# Side-chain swaps in a nanobody against an excisionase family protein

An arginine, the first of two in a row where a loop entered a strand, marked one edge of this site on an excisionase family DNA binding protein from Microbacteriaceae. The site extended across the strand to a helical surface containing serine, glycine and alanine. All structures and binding outcomes below were computed from models of the complex, and none was measured.

Target sequence: MISTLEEARRSPVATLTLKEAGQILGINPRTVSGAIAAGEVPAVRFGRRVLIPRERFIAMLDGRTAVTR

Starting nanobody (VHH): QVQLVESGGGVVQPGRSLRLSCAASGSTSSIKVMGWYRQAPGKQRELVASISIIDSSTNYADSVKGRFTISRDNSKNTMYLQMNSLKPEDTAVYYCYAISLEELPDGTAYRDNYWGQGTQVTVSS

The predicted pose of the binder on its target:
């Protein structure tokens, strides 16, 4: 189970669970789901199913501005 | 399933106020956000205001900031939009919306979006 940002960077899996994102952020999964609904945490949809894309989540935490170099 | 019922729309003169209400019923325990969109004829639907059910934080479109206030009843899934200093530009159909997210055992969630039927607000002399 991923629980730190460094573990998330090394993960081969494309997504994070609500629990994993909560552990990284220091908040519970219910608060993560609220943040997803508010557009504060990145998510993608497959039908009704919602997933947290790992790379976008990491980018959010690395800074407010996405910088392409 | 969630049902959203709006009320409070109408015709008013510029500078006046209206208060919109939205009552949510049904399976409301997984609602995370409620808010208002509006759509004027020939324009795209735009966000007006939203409120988090989790922490009551709010977000407003720049065009309504300082004039409109979103709030909710702490004991109910009822949301309000107080619209002060109304302008002709505020004329639109106003839609209540809600976003639900239900956590699943596998660590993902189901998301559903719900919309009310809309209520007309007309600001005219």
């Amino acid at each position: 189970m991923i629980s730190t940002l460094e573990e998330a960077r090394r993960s081969p899996v494309a997504t994070l669970t609500l629990k994993e994102a909560g552990q990284i952020l220091g908040i519970n999964p219910r608060t993560v789901s609220g943040a997803i609904a508010a557009g504060e945490v990145p998510a993608v949809r497959f039908g009704r199913r919602v997933l947290i894309p790992r790379e976008r989540f990491i980018a959010m935490l690395d800074g407010r501005t996405a910088v392409t170099r | 399933q969630v049902q959203l019922v709006e009320s409070g729309g109408g015709v008013v003169q510029p500078g006046r106020s209206l208060r919109l209400s939205c009552a949510a019923s049904g399976s409301t325990s997984s609602i995370k956000v409620m808010g208002w969109y509006r759509q004027a004829p020939g324009k795209q639907r735009e966000l007006v205001a939203s409120i988090s059910i989790i922490d009551s934080s709010t977000n407003y479109a720049d065009s309504v900031k300082g004039r409109f206030t979103i709030s909710r009843d702490n004991s109910k899934n009822t949301m309000y939009l107080q619209m002060n200093s109304l302008k002709p530009e505020d004329t639109a159909v106003y839609y209540c919306y809600a976003i639900s997210l239900e956590e699943l055992p596998d660590g993902t969630a189901y998301r559903d979006n719900y919309w009310g039927q809309g209520t007309q607000v007309t600001v005219s002399s």

Numbering is sequential along each chain rather than by an antibody scheme. All swaps were in the binder, and each variant was compared with the parent sequence, the best design up to that point.

## L101→I and R111→W

In CDR3, L101 lay against target S33, I36, A37 and V50. R111 touched target V50 and the like-charged R45, with a backbone hydrogen bond to target R48. With both swaps, the binder was predicted to outperform the start and became the parent sequence.

I101 kept the helix contacts but lost target V50. W111 retained the arginine's packing and backbone bond while reaching target I36 and A37. Replacing a repulsive charge with a broad nonpolar ring probably helped, although neither swap was tested alone.

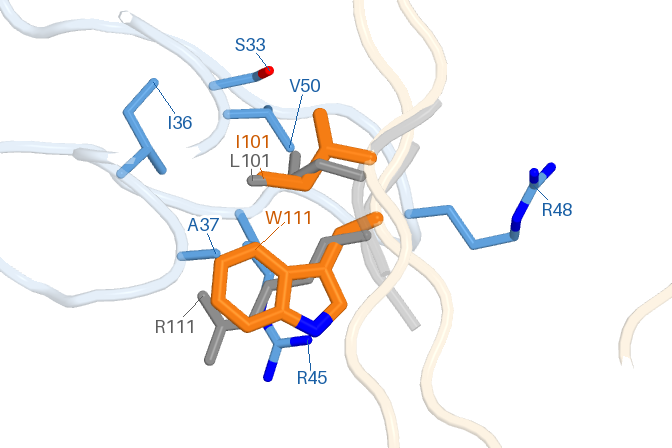
R111→W and L101→I, with old side chains gray, new ones orange, and target S33, I36, A37, R45, R48 and V50 blue. Dashes in these pictures mark polar contacts in a single prediction; only those that persist from model to model count as bonds in the text.

## V33→Y and I101→P

V33 in CDR1 touched target A37, and I101 met target S33, I36 and A37. This variant showed greatly reduced predicted binding and was discarded.

No reliable pose emerged. Tyrosine may have crowded the helix, or proline may have distorted CDR3.

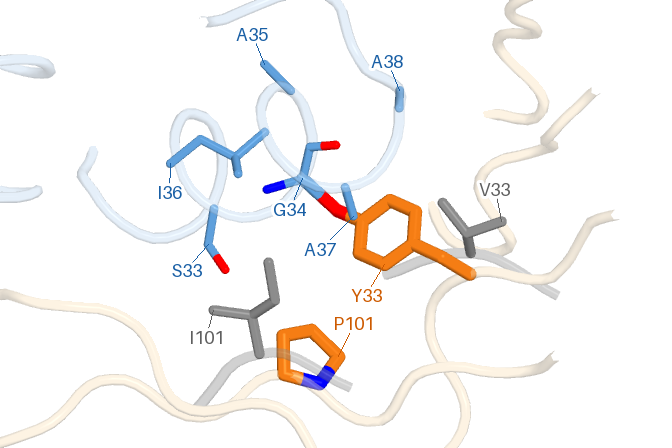
V33→Y and I101→P beside target residues S33 through A38.

## I99→M and Y110→W

In CDR3, I99 rested on target A37 and Y110 on target R48 and R49. With these swaps, modelled association deteriorated, so the parent sequence stayed.

Both replacements kept the same partners, but W111 lost target A37. Polar bonds gained at binder positions 106–108 apparently did not compensate, and the contacts left the cause unclear.

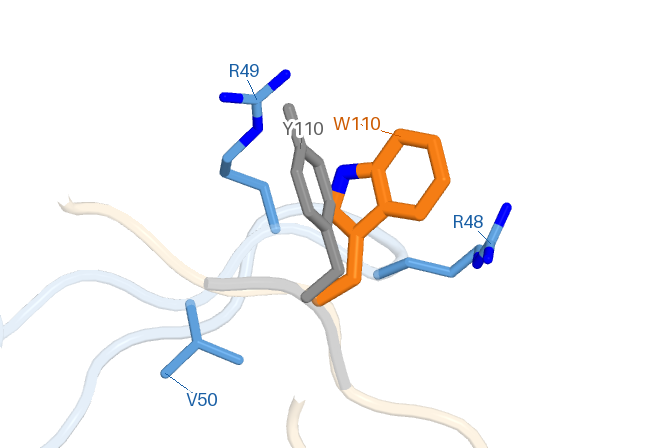
Y110→W beside target R48, R49 and V50.

## A109→V

A109 in CDR3 touched target L18 and formed a backbone hydrogen bond with target V50. The valine variant was predicted to underperform the parent sequence and was dropped.

V109 preserved both interactions and added packing against target V50. A branched side chain may nevertheless have fitted poorly where the two backbones approached closely.

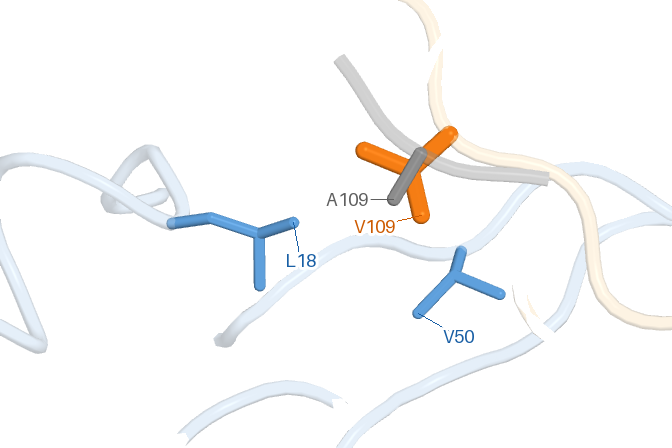
A109→V beside target L18 and V50.

## V33→F

V33 supplied a small nonpolar contact with target A37. The phenylalanine variant showed reduced predicted binding and was not kept.

F33 also reached target A38, but neighboring binder K32 lost target A37 and sat near the like-charged target R30. The ring may have nudged CDR1 into a poorer position.

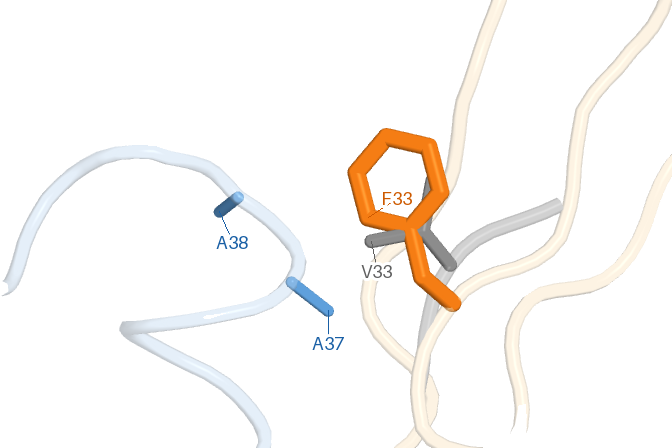
V33→F beside target A37 and A38.

## N113→D

N113 in CDR3 only grazed target R45. With aspartate there, modelled association improved, and this variant became the parent sequence.

D113 formed a salt bridge with target R45, plausibly because it added a complementary charge with little change in shape. Binder D106 and T108 also regained polar bonds to target R49, and G107 recovered its backbone bond to target L18.

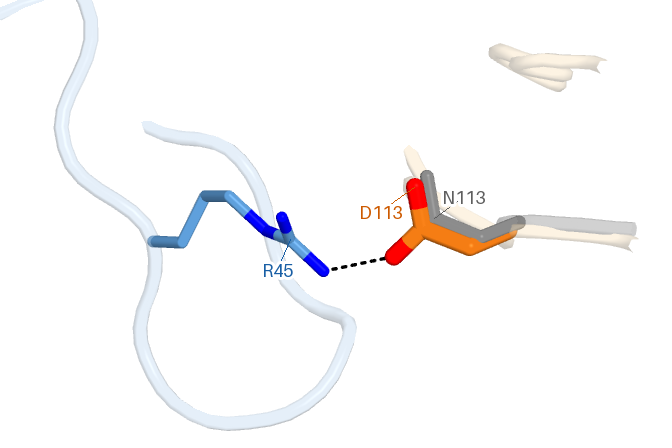
N113→D beside target R45.

## S29→G and E103→D

S29 in CDR1 had no consistent target contact. E103 in CDR3 lay against target L18, P29 and R30, hydrogen bonding to S33 and the R30 backbone. The double variant was predicted to underperform the parent sequence and was set aside.

G29 remained out of contact, while D103 retained only the bond to target S33. Aspartate was probably too short to span this patch, though the glycine could also have contributed.

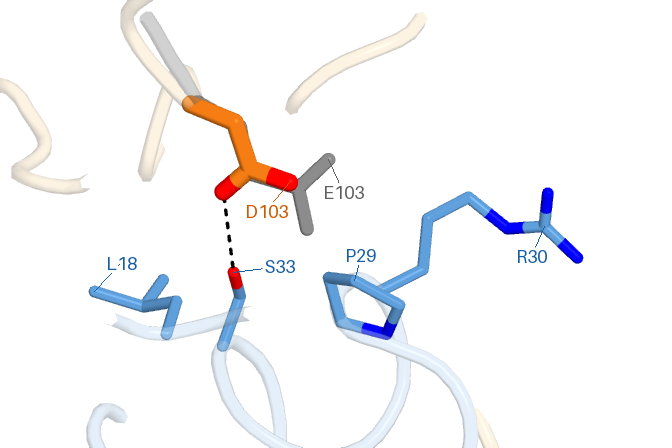
E103→D beside target L18, P29, R30 and S33.

## L104→I and G107→P

In CDR3, L104 brushed target R49, and G107 made a backbone hydrogen bond with target L18. This variant showed sharply reduced predicted binding and was discarded.

I104 had no stable contact, and P107 merely skimmed target T17 and R49. The bond to L18 vanished, as did those from binder D106 and T108 to target R49. Proline, which restricts the backbone and lacks an amide hydrogen, was the likelier cause.

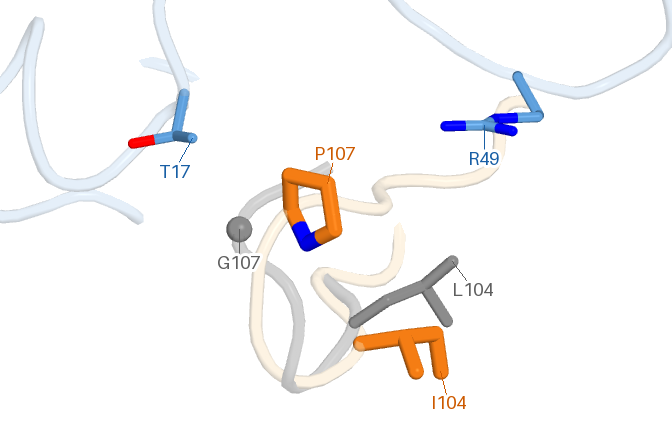
G107→P and L104→I beside target T17 and R49.

## I101→L and T108→V

I101 covered target S33, I36 and A37, while T108 in CDR3 touched target R49 and L51 and hydrogen bonded to R49. With these swaps, modelled association weakened, leaving the parent sequence in place.

L101 kept the same partners. V108, lacking a hydroxyl, lost the hydrogen bond and also the L51 contact, and the bridge from binder D106 to target R49 disappeared. These losses could explain the decline, but the return to leucine could not be excluded.

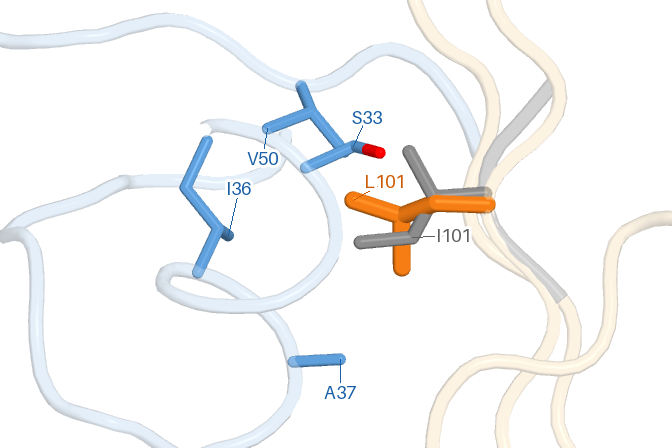
I101→L beside target S33, I36, A37 and V50.

## G107→T and T108→S

G107 bonded to the backbone of target L18, and T108 engaged target R49 and L51. This pair was predicted to underperform the parent sequence and was not retained.

The pose shifted: T107 met target R30, S108 grazed target T31, and binder D106 lost target R49. The original fit may have depended on glycine's backbone freedom, threonine's methyl group, or both.

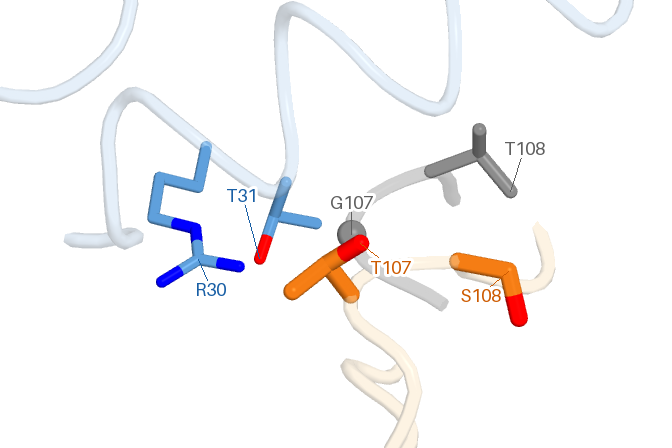
T108→S and G107→T near target R30 and T31, with the old binder laid onto the new pose.

## L104→F and A109→G

L104 had only a marginal contact with target R49, while A109 touched target L18 and bonded to the backbone of target V50. The variant showed improved predicted binding and became the parent sequence.

F104 made no persistent contact, and G109 kept only the backbone bond. Binder V33 gained target A38 and E103 packed against target S33, although D106 and T108 lost their polar bonds to target R49. Glycine may have let the loop settle more closely, but its effect was not separated from that of phenylalanine.

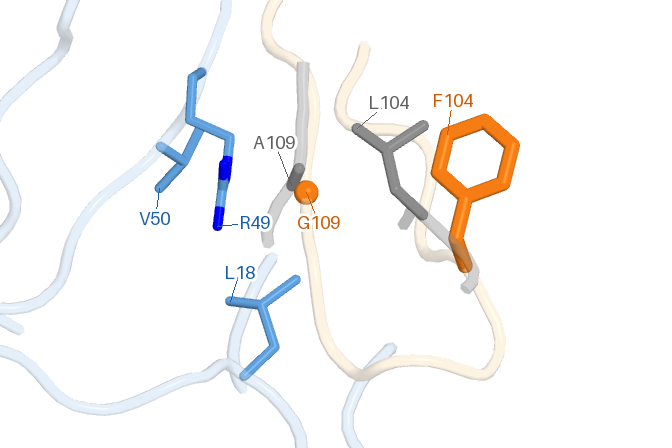
A109→G and L104→F beside target L18, R49 and V50.

## Y110→E

Y110 lay against target R48 and R49. With glutamate there, modelled association held about level, and the parent sequence kept its tyrosine.

E110 touched and formed a salt bridge with target R48, but both it and binder T108 lost contact with target R49. The new charge pair seemed to offset the lost packing.

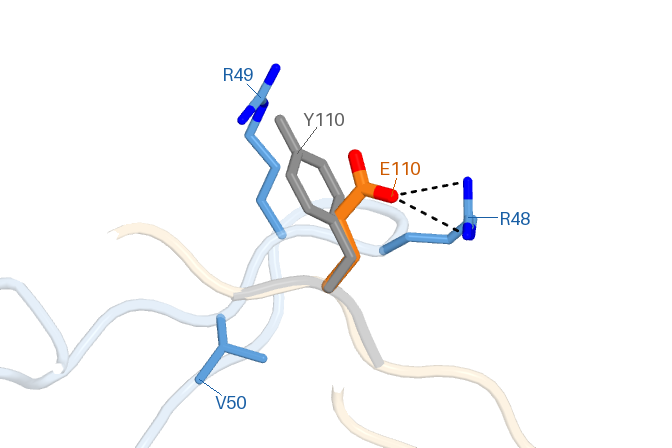
Y110→E beside target R48, R49 and V50.

## G109→E and D112→S

G109 bonded to the backbone of target V50, and D112 in CDR3 formed a salt bridge with target R48. The double variant was predicted to fall far below the parent sequence and was discarded.

The complex could not be modelled with confidence. Glutamate may have forced bulk and charge into a tight nonpolar space, while serine removed a charge complementary to target R48.

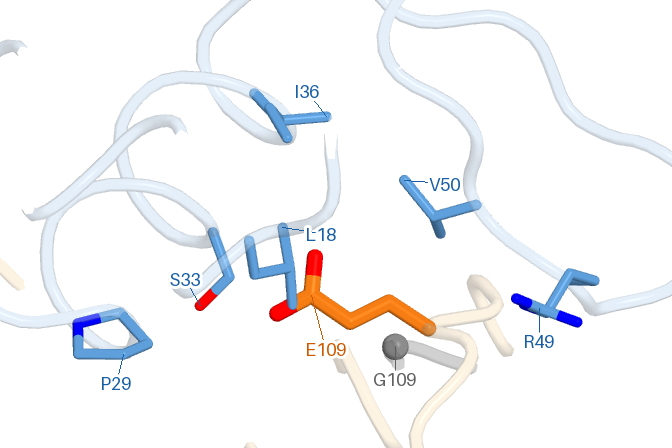
G109→E near target L18, P29, S33, I36, R49 and V50, with the variant laid onto the earlier design's pose.

## G107→P and T108→S

G107 still bonded to target L18, and T108 rested on target R49. This variant showed greatly reduced predicted binding and was dropped.

It yielded no dependable pose. Both variants containing P107 fared very poorly, suggesting a backbone constraint, although each carried another swap.

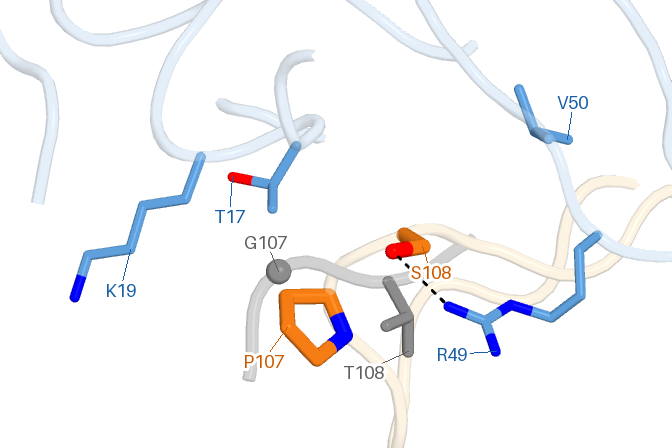
G107→P and T108→S beside target T17, K19, R49 and V50.

## D106→S

D106 in CDR3 no longer had a regular target partner. With serine there, modelled association deteriorated, and the parent sequence stood.

S106 made only a faint contact with target T17, which did not explain the result. Aspartate may have supported the loop's shape or offered longer-range attraction to this basic surface.

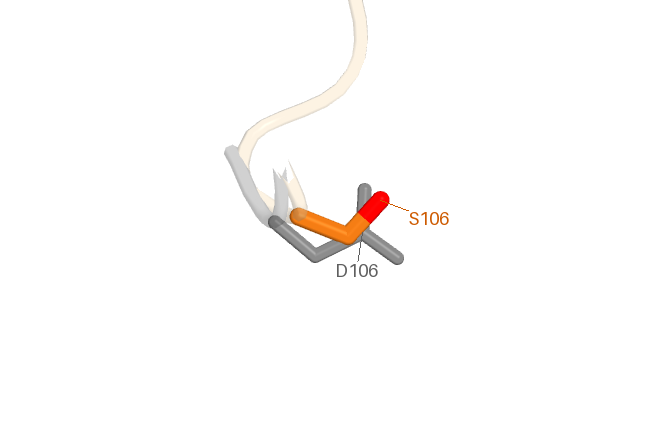
D106→S, with no target residue close enough to be drawn.

## I54→T and G109→N

I54 in CDR2 grazed target G34, and G109 bonded to the backbone of target V50. This variant was predicted to perform far below the parent sequence and was discarded.

No credible pose was obtained. Crowding by asparagine would fit the other results at binder position 109, though T54 may have contributed.

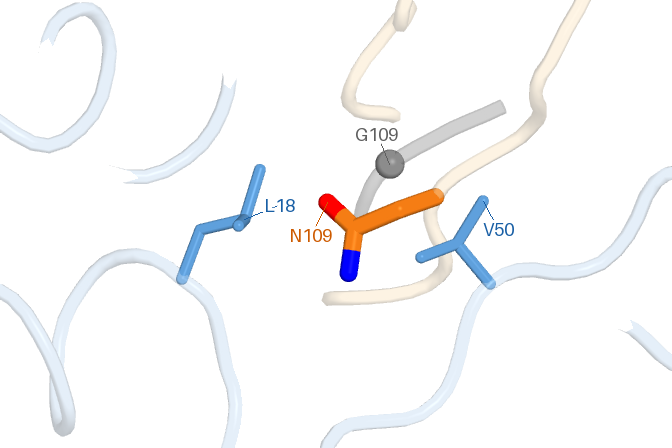
G109→N beside target L18 and V50.

## The resulting design

The best design carried L101→I, L104→F, A109→G, R111→W and N113→D. It was predicted to bind far better than the start, with moderate confidence in the modelled interface.

Final sequence: QVQLVESGGGVVQPGRSLRLSCAASGSTSSIKVMGWYRQAPGKQRELVASISIIDSSTNYADSVKGRFTISRDNSKNTMYLQMNSLKPEDTAVYYCYAISIEEFPDGTGYWDDYWGQGTQVTVSS

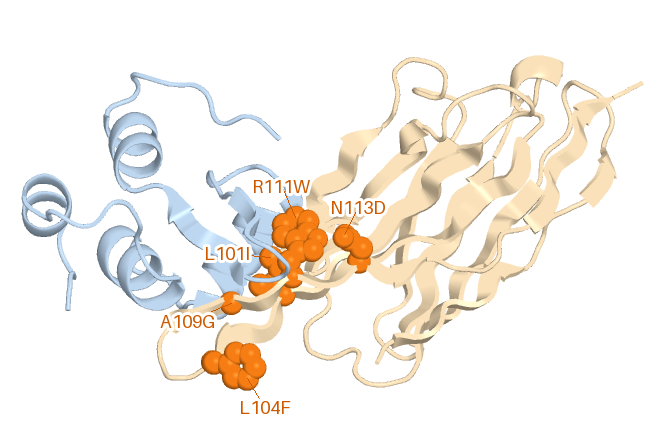
The whole final complex, with the target pale blue, the binder pale orange, and side chains differing from the start as orange spheres.

## What the predictions favored

CDR3 carried most of the interface. The predictions favored glycine at binder positions 107 and 109, whose backbones bonded to target L18 and V50, with threonine between them against target R49. Binder V33, I99, I101 and W111 supplied nonpolar packing around target A37, the tryptophan also reaching target R45 and V50.

Acidic side chains suited the basic edge, with binder D113 paired to target R45 and D112 to target R48. Binder position 110 accepted tyrosine or glutamate. The longer E103 spanned target L18, P29, R30 and S33, and D106 was preferred to serine despite lacking a steady partner.

The predictions argued against aromatic rings at binder position 33, proline at 107, anything larger than alanine at 109, and a positive charge beside target R45. Of these, only F33 and V109 were assessed as single swaps, so the other cautions remained inferences from paired changes.